Engineer: The target is a gamma-glutamylcyclotransferase family protein from Aspidochirotida: MSAGKLHRVFLYGTLKKGQPNHGVMTDPSNGQATFVCCANTVSKYPLVIATSANIPSVLFQDEGLGNNIFGEIWEVDDKMRQTLDDFEGFPEYYGRHQIPVVTVPNIDSDGKASNDTVVAKEETCWIYTIREYDKRLVESKFFSNYDSYGDHGLPYCAE
The starting minibinder is: VRAEALAALRRVMSSSSLDAQERIYATILYRTFEEAVDSNDEEKQERILSKIQRFLERGPRVPPA

Here is the predicted structure of the unmutated complex.
Amino acid sequence: MSAGKLHRVFLYGTLKKGQPNHGVMTDPSNGQATFVCCANTVSKYPLVIATSANIPSVLFQDEGLGNNIFGEIWEVDDKMRQTLDDFEGFPEYYGRHQIPVVTVPNIDSDGKASNDTVVAKEETCWIYTIREYDKRLVESKFFSNYDSYGDHGLPYCAE
Amino acid sequence: VRAEALAALRRVMSSSSLDAQERIYATILYRTFEEAVDSNDEEKQERILSKIQRFLERGPRVPPA
Repeated sequence: MSAGKLHRVFLYGTLKKGQPNHGVMTDPSNGQATFVCCANTVSKYPLVIATSANIPSVLFQDEGLGNNIFGEIWEVDDKMRQTLDDFEGFPEYYGRHQIPVVTVPNIDSDGKASNDTVVAKEETCWIYTIREYDKRLVESKFFSNYDSYGDHGLPYCAE
Repeated sequence: VRAEALAALRRVMSSSSLDAQERIYATILYRTFEEAVDSNDEEKQERILSKIQRFLERGPRVPPA
């Protein structure tokens, strides 16, 4: 067992609570992961839903366009970090970057803010974003919060 | 087998009807595998081959975020 380093990862897509791949975070055979809180990115980025599988992706090189992105801060051990690297096809498809995020009140399963008092603070977290992409993706609809089950008609397709 | 997977991947790389992101990933995987062969890195060859096989099994599909 690693006495190890913990990593803060900002999750914005299918791994979030209530989203299609969340089970990756909760399976103890994958490593350890603990939810910390919800957050928004400090910078704006395009968050698009792309490919025929309707996959959410942040277009990191187009920082300044789009929205501040809503997501979740998770604290993970080395084993879970490796699981996430494998899940994301790192380093061949997704890269990992450190970005600032600002904490916000937690959102429960029915979309309501928590009763907890939250003081906004800036955290530095790892984010997975696609490294190389077709620039035409910036012509897609930009989202601030990904929800596979939302009213956009683009549900995630795991096929 | 390896030869069949690589041939299938080359077809994906040249497909004009495929989404650009799948073509990009296929290209990266193929190139990375060739580099691993050229450097005699057998562990990397197996790792990349596994990613190629998984990519093709999924239809093909890029990894989700």

Analyst: Every structure and binding outcome here is computed, with no experiment behind it.

Engineer: The first step swaps A20->L, E22->F, Y25->K and L29->Q in the binder's second helix. On the target, A20 touches D134, E22 touches T51, Y25 lies against E92 and Y93, and L29 meets E92. Is the prediction an upgrade or a downgrade?

Analyst: A large downgrade, so the start remains the working design. The variant cannot be placed reliably on the target. Losing the ring at 25 and the leucine at 29 may remove a useful nonpolar surface, but no swap can be singled out.

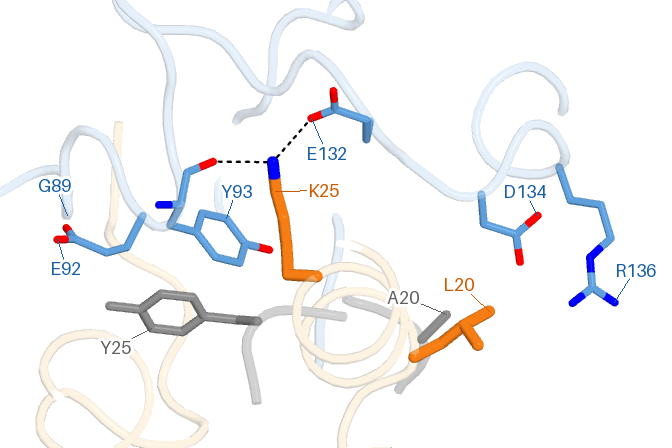
Y25->K and A20->L near target E92, Y93 and D134, with old side chains gray, new ones orange and target residues blue. In every panel, a dashed line is a polar contact in that particular model; the text goes by what most predictions agree on, which may be fewer bonds.

Engineer: Next are I28->V in the second helix and K51->Y in the third. I28 touches target E92, while K51 forms a salt bridge with it and hydrogen-bonds to the target's F90 backbone. How does predicted recognition change?

Analyst: It improves, and both swaps enter the working design. V28 still meets E92. Y51 keeps the F90 bond and lies across target D86, G89, F90 and E92, while binder R54 gains a bond to the D86 backbone. The ring's broader coverage may outweigh the lost salt bridge, though valine could contribute.

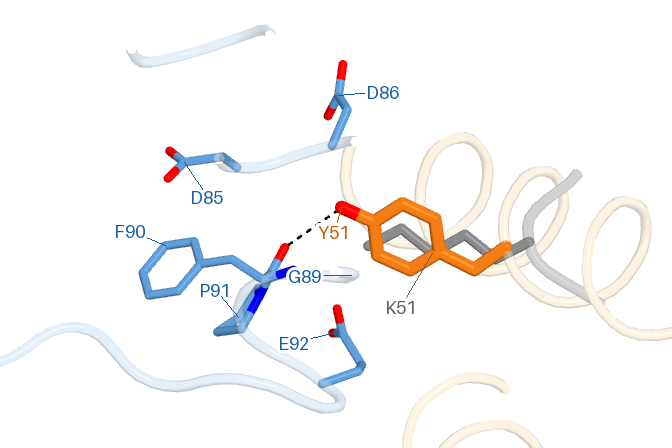
K51->Y beside target D86, G89, F90 and E92.

Engineer: Now I24->V and P64->A. I24, in the second helix, touches target E132 and Y133; P64, in the tail, rests against target I55, F87 and Y156. Does predicted binding drop?

Analyst: Yes, steeply. V24 no longer reaches Y133, and binder Y25 and L29 lose target E92. A64 keeps proline's neighbours but lacks its backbone-restraining ring, so a smaller helix contact and a looser tail are both plausible causes.

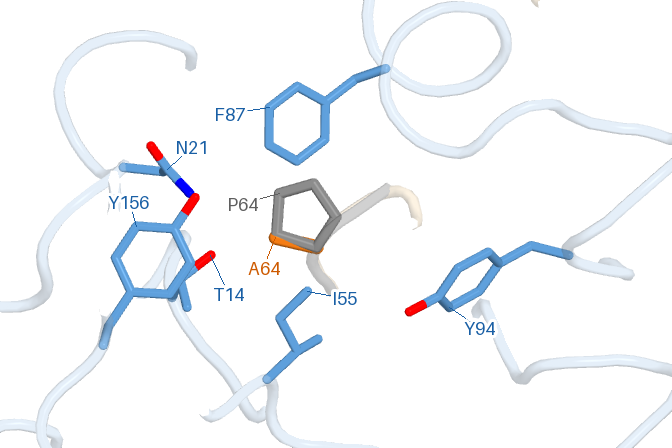
P64->A among target I55, F87 and Y156.

Engineer: Take Y25->V and P63->T. Y25 covers target E92 and Y93. P63 touches target E88, Y93 and Y94, with a backbone hydrogen bond to Y94. Is this modelled as stronger than the working design?

Analyst: No, much weaker. V25 keeps only Y93, T63 keeps only E88, and binder Q21 loses its hydrogen bond to target Y93. Both discarded rings probably suit this tyrosine-rich surface better than short, branched side chains.

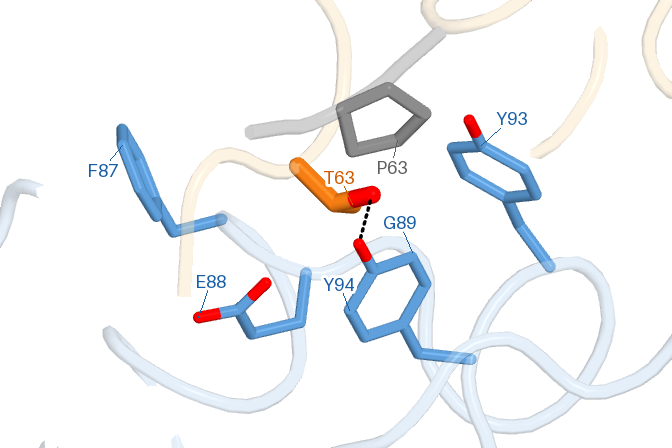
P63->T near target E88, Y93 and Y94.

Engineer: Y25->V returns, again replacing the ring against target E92 and Y93, now with E22->H. E22 only grazes target S52. True or false: this is predicted to outperform the working design.

Analyst: False, it falls far short. H22 touches and hydrogen-bonds to target Y93, but Q21 loses its own bond there, and V25 again misses E92. The repeated pattern suggests that position 25 needs tyrosine's reach, although valine never appears alone.

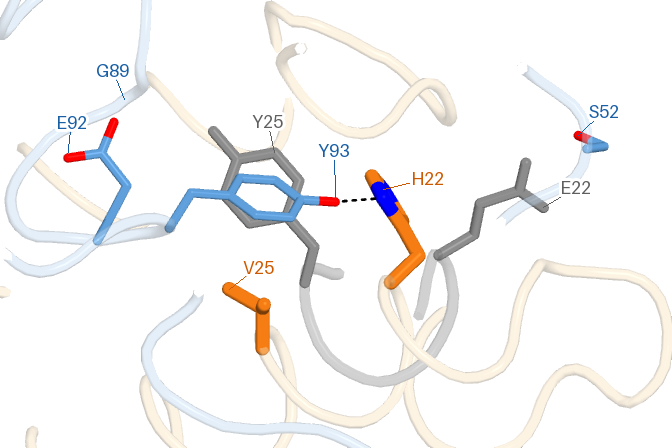
Y25->V and E22->H near target S52, E92 and Y93.

Engineer: What about N40->G, in the loop before the third helix, and S50->R, within that helix? Neither old residue has a lasting target contact. Is that a predicted upgrade or downgrade?

Analyst: An upgrade, and both swaps carry forward. R50 forms a salt bridge with target D86, while G40 stays off the interface. A long, positive side chain reaching an acid that serine cannot is the likeliest explanation, though glycine may also ease the turn.

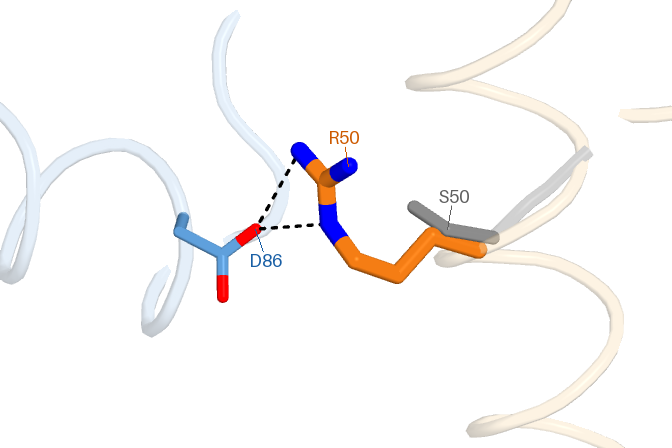
S50->R beside target D86.

Engineer: The next step combines S14->A, D38->E, E57->S and A65->G. Only the terminal A65 has steady contacts: it touches target Y12 and Y94, and its backbone hydrogen-bonds to T14 and Y94. What happens to modelled recognition?

Analyst: It improves, so all four join the working design. G65 gives up the nonpolar contacts but keeps those bonds and adds one to target E88. Binder P60 settles against target A53, Y156 and A158, while R61 loses its hold and P63 loses its Y94 bond. Glycine's flexibility may let the tail reseat, though the other swaps, still off the interface, could matter too.

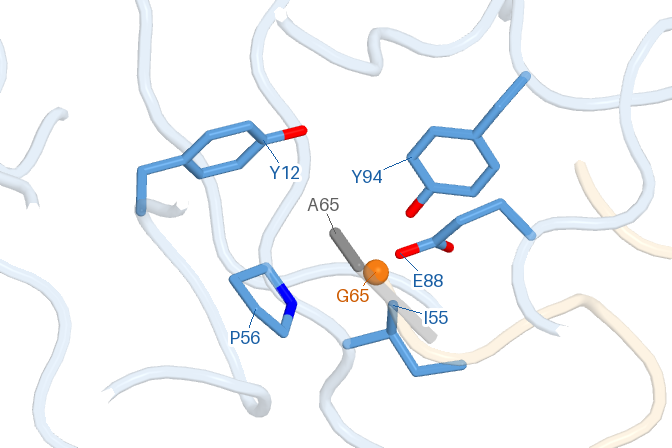
A65->G near target Y12, E88 and Y94.

Engineer: Consider R50->F and Y51->F. R50 pairs with target D86; Y51 touches D86 and G89 and bonds to the F90 backbone. Does computed binding fall?

Analyst: Yes, it falls. F50 finds no stable partner, and F51 keeps the ring contacts but has no hydroxyl to bond with. Binder R54 loses its D86 salt bridge, while R47 switches from target E92 to D86 and the F90 backbone. This acidic patch seems to want charge and hydrogen-bond donors as well as bulk.

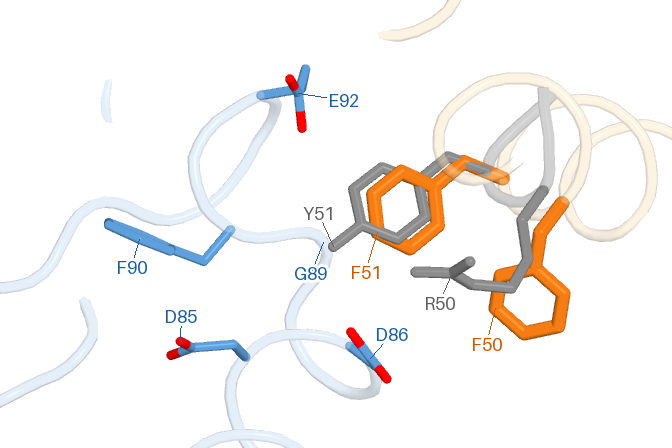
Y51->F and R50->F near target D86, G89 and F90.

Engineer: Now E22->S, I24->Y, R54->K and G65->A. On the target, E22 brushes S52, I24 meets E132 and Y133, R54 holds D86 by charge and a backbone bond, and G65 bonds to T14, E88 and Y94. Is the variant expected to bind more strongly?

Analyst: No, far more weakly. S22 makes no steady contact, Y24 trades Y133 for Y93, and K54 keeps the backbone bond without the salt bridge. A65 regains target Y12 but loses E88, and P60 leaves A53 and Y156. Alanine served at 65 in earlier working designs, so the other losses probably contribute.

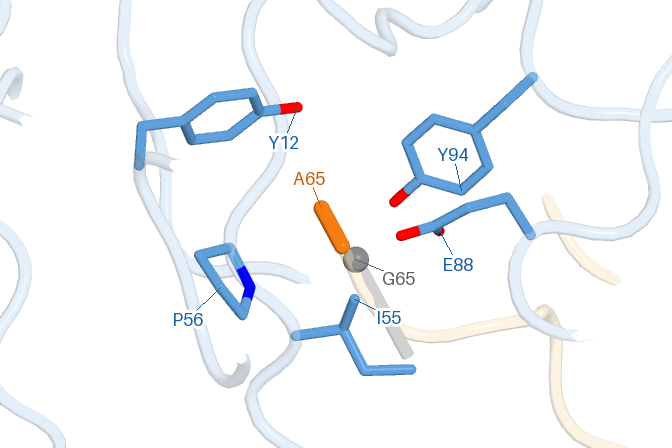
G65->A near target Y12, E88 and Y94.

Engineer: Next come T32->S in the second helix and R58->Q in the tail. T32 rests against target E92, and R58 only skims target E159. True or false: the predictions put this ahead of the working design.

Analyst: False, it falls behind. S32, lacking threonine's methyl group, hardly reaches E92, and Q58 remains marginal. Binder P60 also loses target A53, Y156 and A158. Either the thinner helix contact or the shifted tail could be responsible.

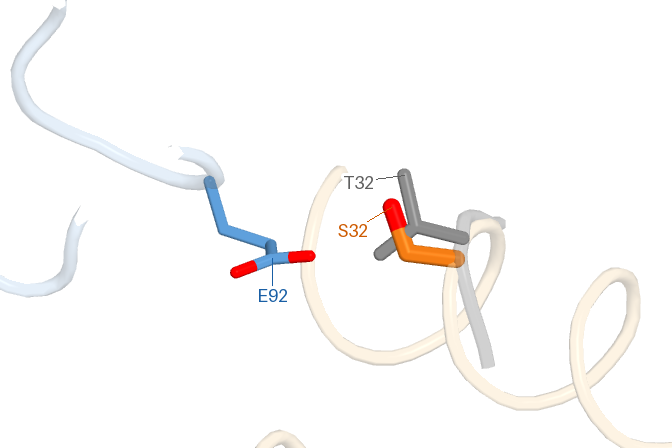
T32->S beside target E92.

Engineer: Then R47->K and P63->K. R47, in the third helix, forms a salt bridge with target E92, and P63 nestles against target E88, Y93 and Y94. Upgrade or downgrade in the model?

Analyst: A severe downgrade, with no dependable bound arrangement to inspect. Lysine preserves the charge at 47 but not arginine's forked hydrogen-bonding group. At 63, as with threonine, losing proline's compact, rigid ring may be costly.

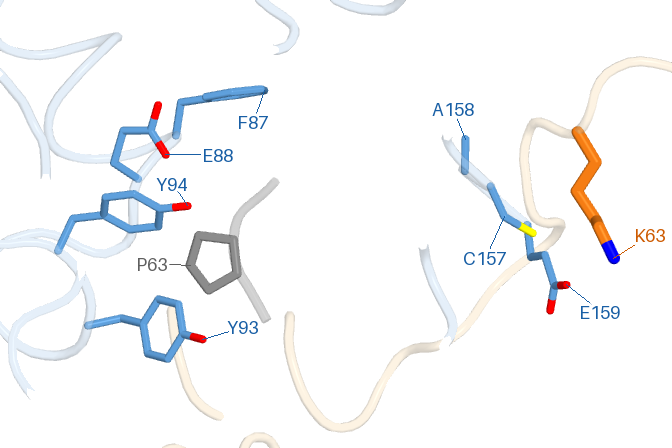
P63->K near target E88, Y93 and Y94, with the variant laid onto the earlier design's pose.

Engineer: This step has I48->H, Y51->K, P63->V and G65->R. On the target, I48 touches E92, Y51 engages D86, G89 and F90, P63 meets E88, Y93 and Y94, and G65 bonds to T14, E88 and Y94. How is recognition predicted to respond?

Analyst: It worsens greatly, and the binding position is too uncertain to read contacts from. Arginine may crowd a terminal site that accepts glycine or alanine, and P63 is lost again, but the causes cannot be separated.

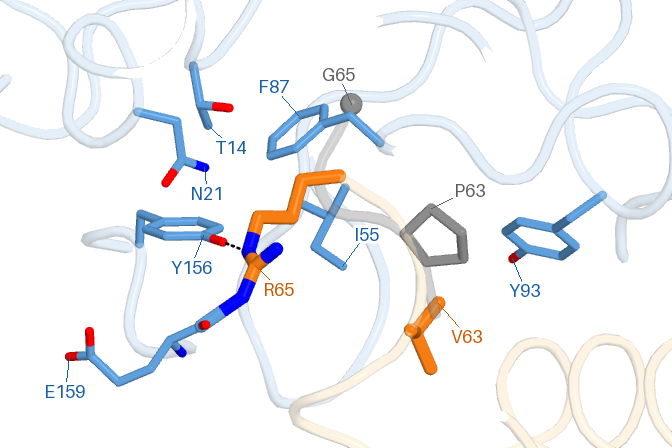
G65->R and P63->V near target T14, F87, Y93 and Y156.

Engineer: What of L49->Y and V62->P? L49, in the third helix, has no persistent target contact, and V62, in the tail, touches target Y93. Does expected binding decline?

Analyst: Yes, sharply. Y49 stays off the target. P62 keeps Y93 and adds target T51 and I55, yet binder Y25 and L29 lose E92, and P60 loses A53. Proline may force a tail shape that unseats the second helix.

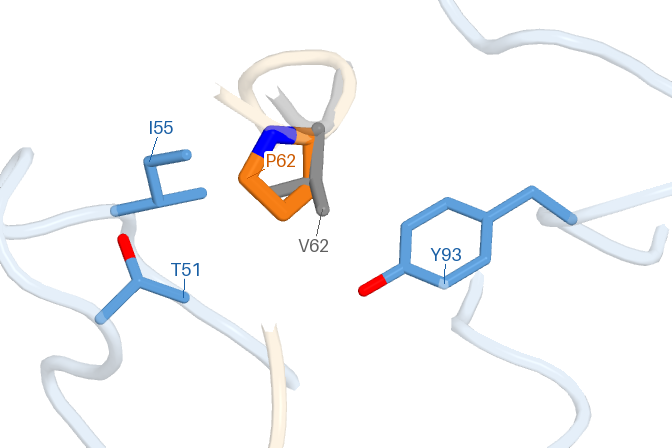
V62->P among target T51, I55 and Y93.

Engineer: Now R50->Y and P64->L. R50 has its salt bridge to target D86, and P64 lies against target F87 and Y156. Is this a stronger binder by prediction?

Analyst: No, it is much weaker. Y50, like phenylalanine, leaves D86 unengaged, and R54 again loses its salt bridge. L64 keeps proline's contacts and adds target I55 and a backbone bond to T14, but P60 loses Y156 and G65 loses its Y94 bond. As with alanine, proline's shape may matter more than the neighbours reached.

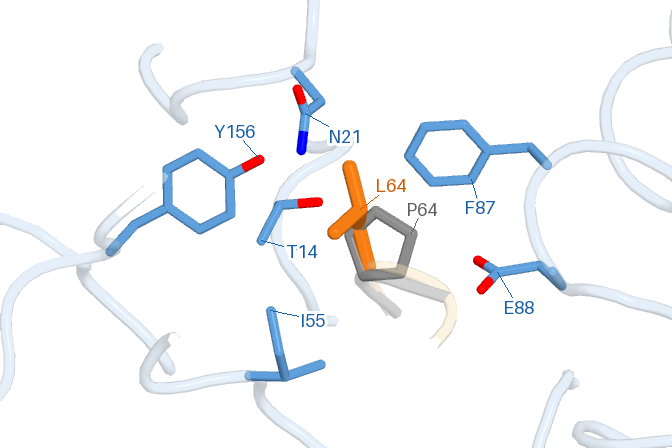
P64->L near target T14, I55, F87 and Y156.

Engineer: Pair T32->S with V62->P, where T32 touches target E92 and V62 touches target Y93. True or false: this is computed to beat the working design.

Analyst: False, it trails by a wide margin. S32 scarcely meets E92. P62 again adds target T51 and I55 while Y25 and L29 come off E92. The earlier variant with S32 suffered less, which casts suspicion on the proline.

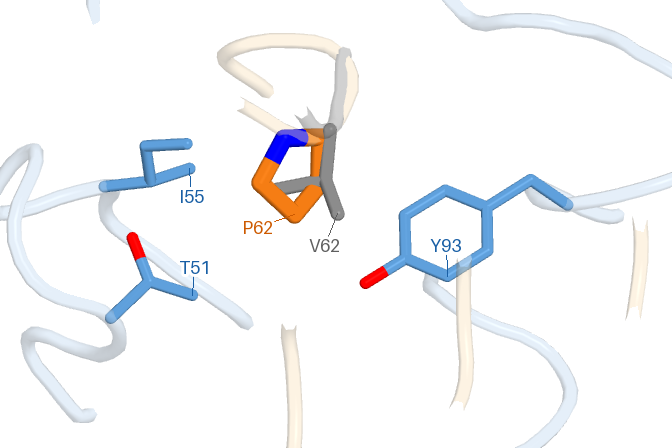
V62->P beside target T51, I55 and Y93.

Engineer: And F33->Y with V62->P? F33, in the second helix, has no regular target contact, and V62 sits against target Y93. Is the forecast an upgrade or a downgrade?

Analyst: A large downgrade. Y33 stays off the interface, P62 makes the same added contacts, and Y25 and L29 again lose target E92. The same damage alongside different partner swaps strongly suggests that P62 is the cause.

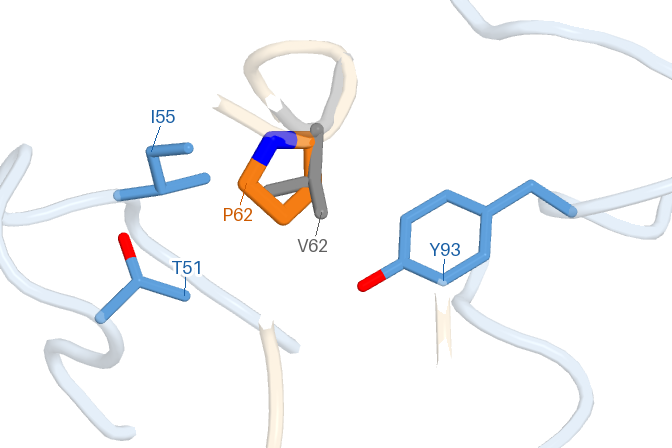
V62->P with target T51, I55 and Y93.

Engineer: Which design comes out best?

Analyst: The one carrying S14->A, I28->V, D38->E, N40->G, S50->R, K51->Y, E57->S and A65->G. It is predicted to bind far better than the start, with a confidently modelled interface: VRAEALAALRRVMASSSLDAQERIYATVLYRTFEEAVESGDEEKQERILRYIQRFLSRGPRVPPG

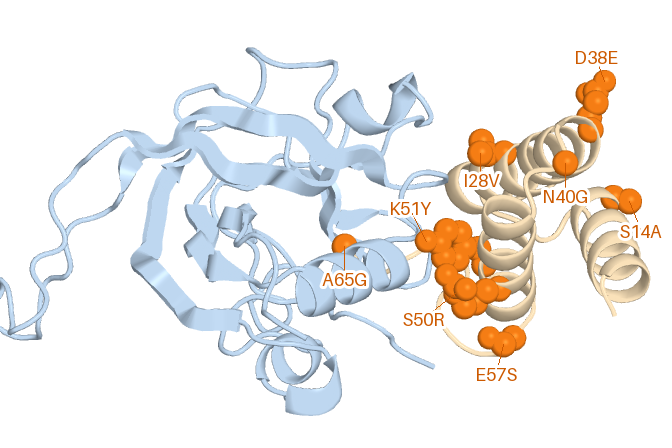
The whole final complex, with the target pale blue, the binder pale orange and side chains that differ from the start as orange spheres.

Engineer: So what does this target want from a binder?

Analyst: The predictions favor arginines at binder positions 47, 50 and 54, facing the target's acidic E92 and D86, with tyrosine at 51 supplying a ring and a hydrogen bond to the F90 backbone.

In the second helix, they favor I24 against target E132 and Y133, and Y25 across E92 and Y93, with V28, L29, T32 and the third helix's I48 also around E92. Q21, never swapped, hydrogen-bonds to target Y93 and the E132 and D134 backbone.

In the tail, they favor P60 against target A53, Y156 and A158, valine at 62, prolines at 63 and 64 against the target's aromatic rings, and a small terminal residue, preferably glycine, whose backbone bonds to target T14, E88 and Y94.

They argue against proline at 62, replacing P63 or P64, shrinking Y25, aromatics at 50 and bulk at 65. These are inferences from combined swaps, and extra local contacts appear to be worth little when they displace the rest of the binder.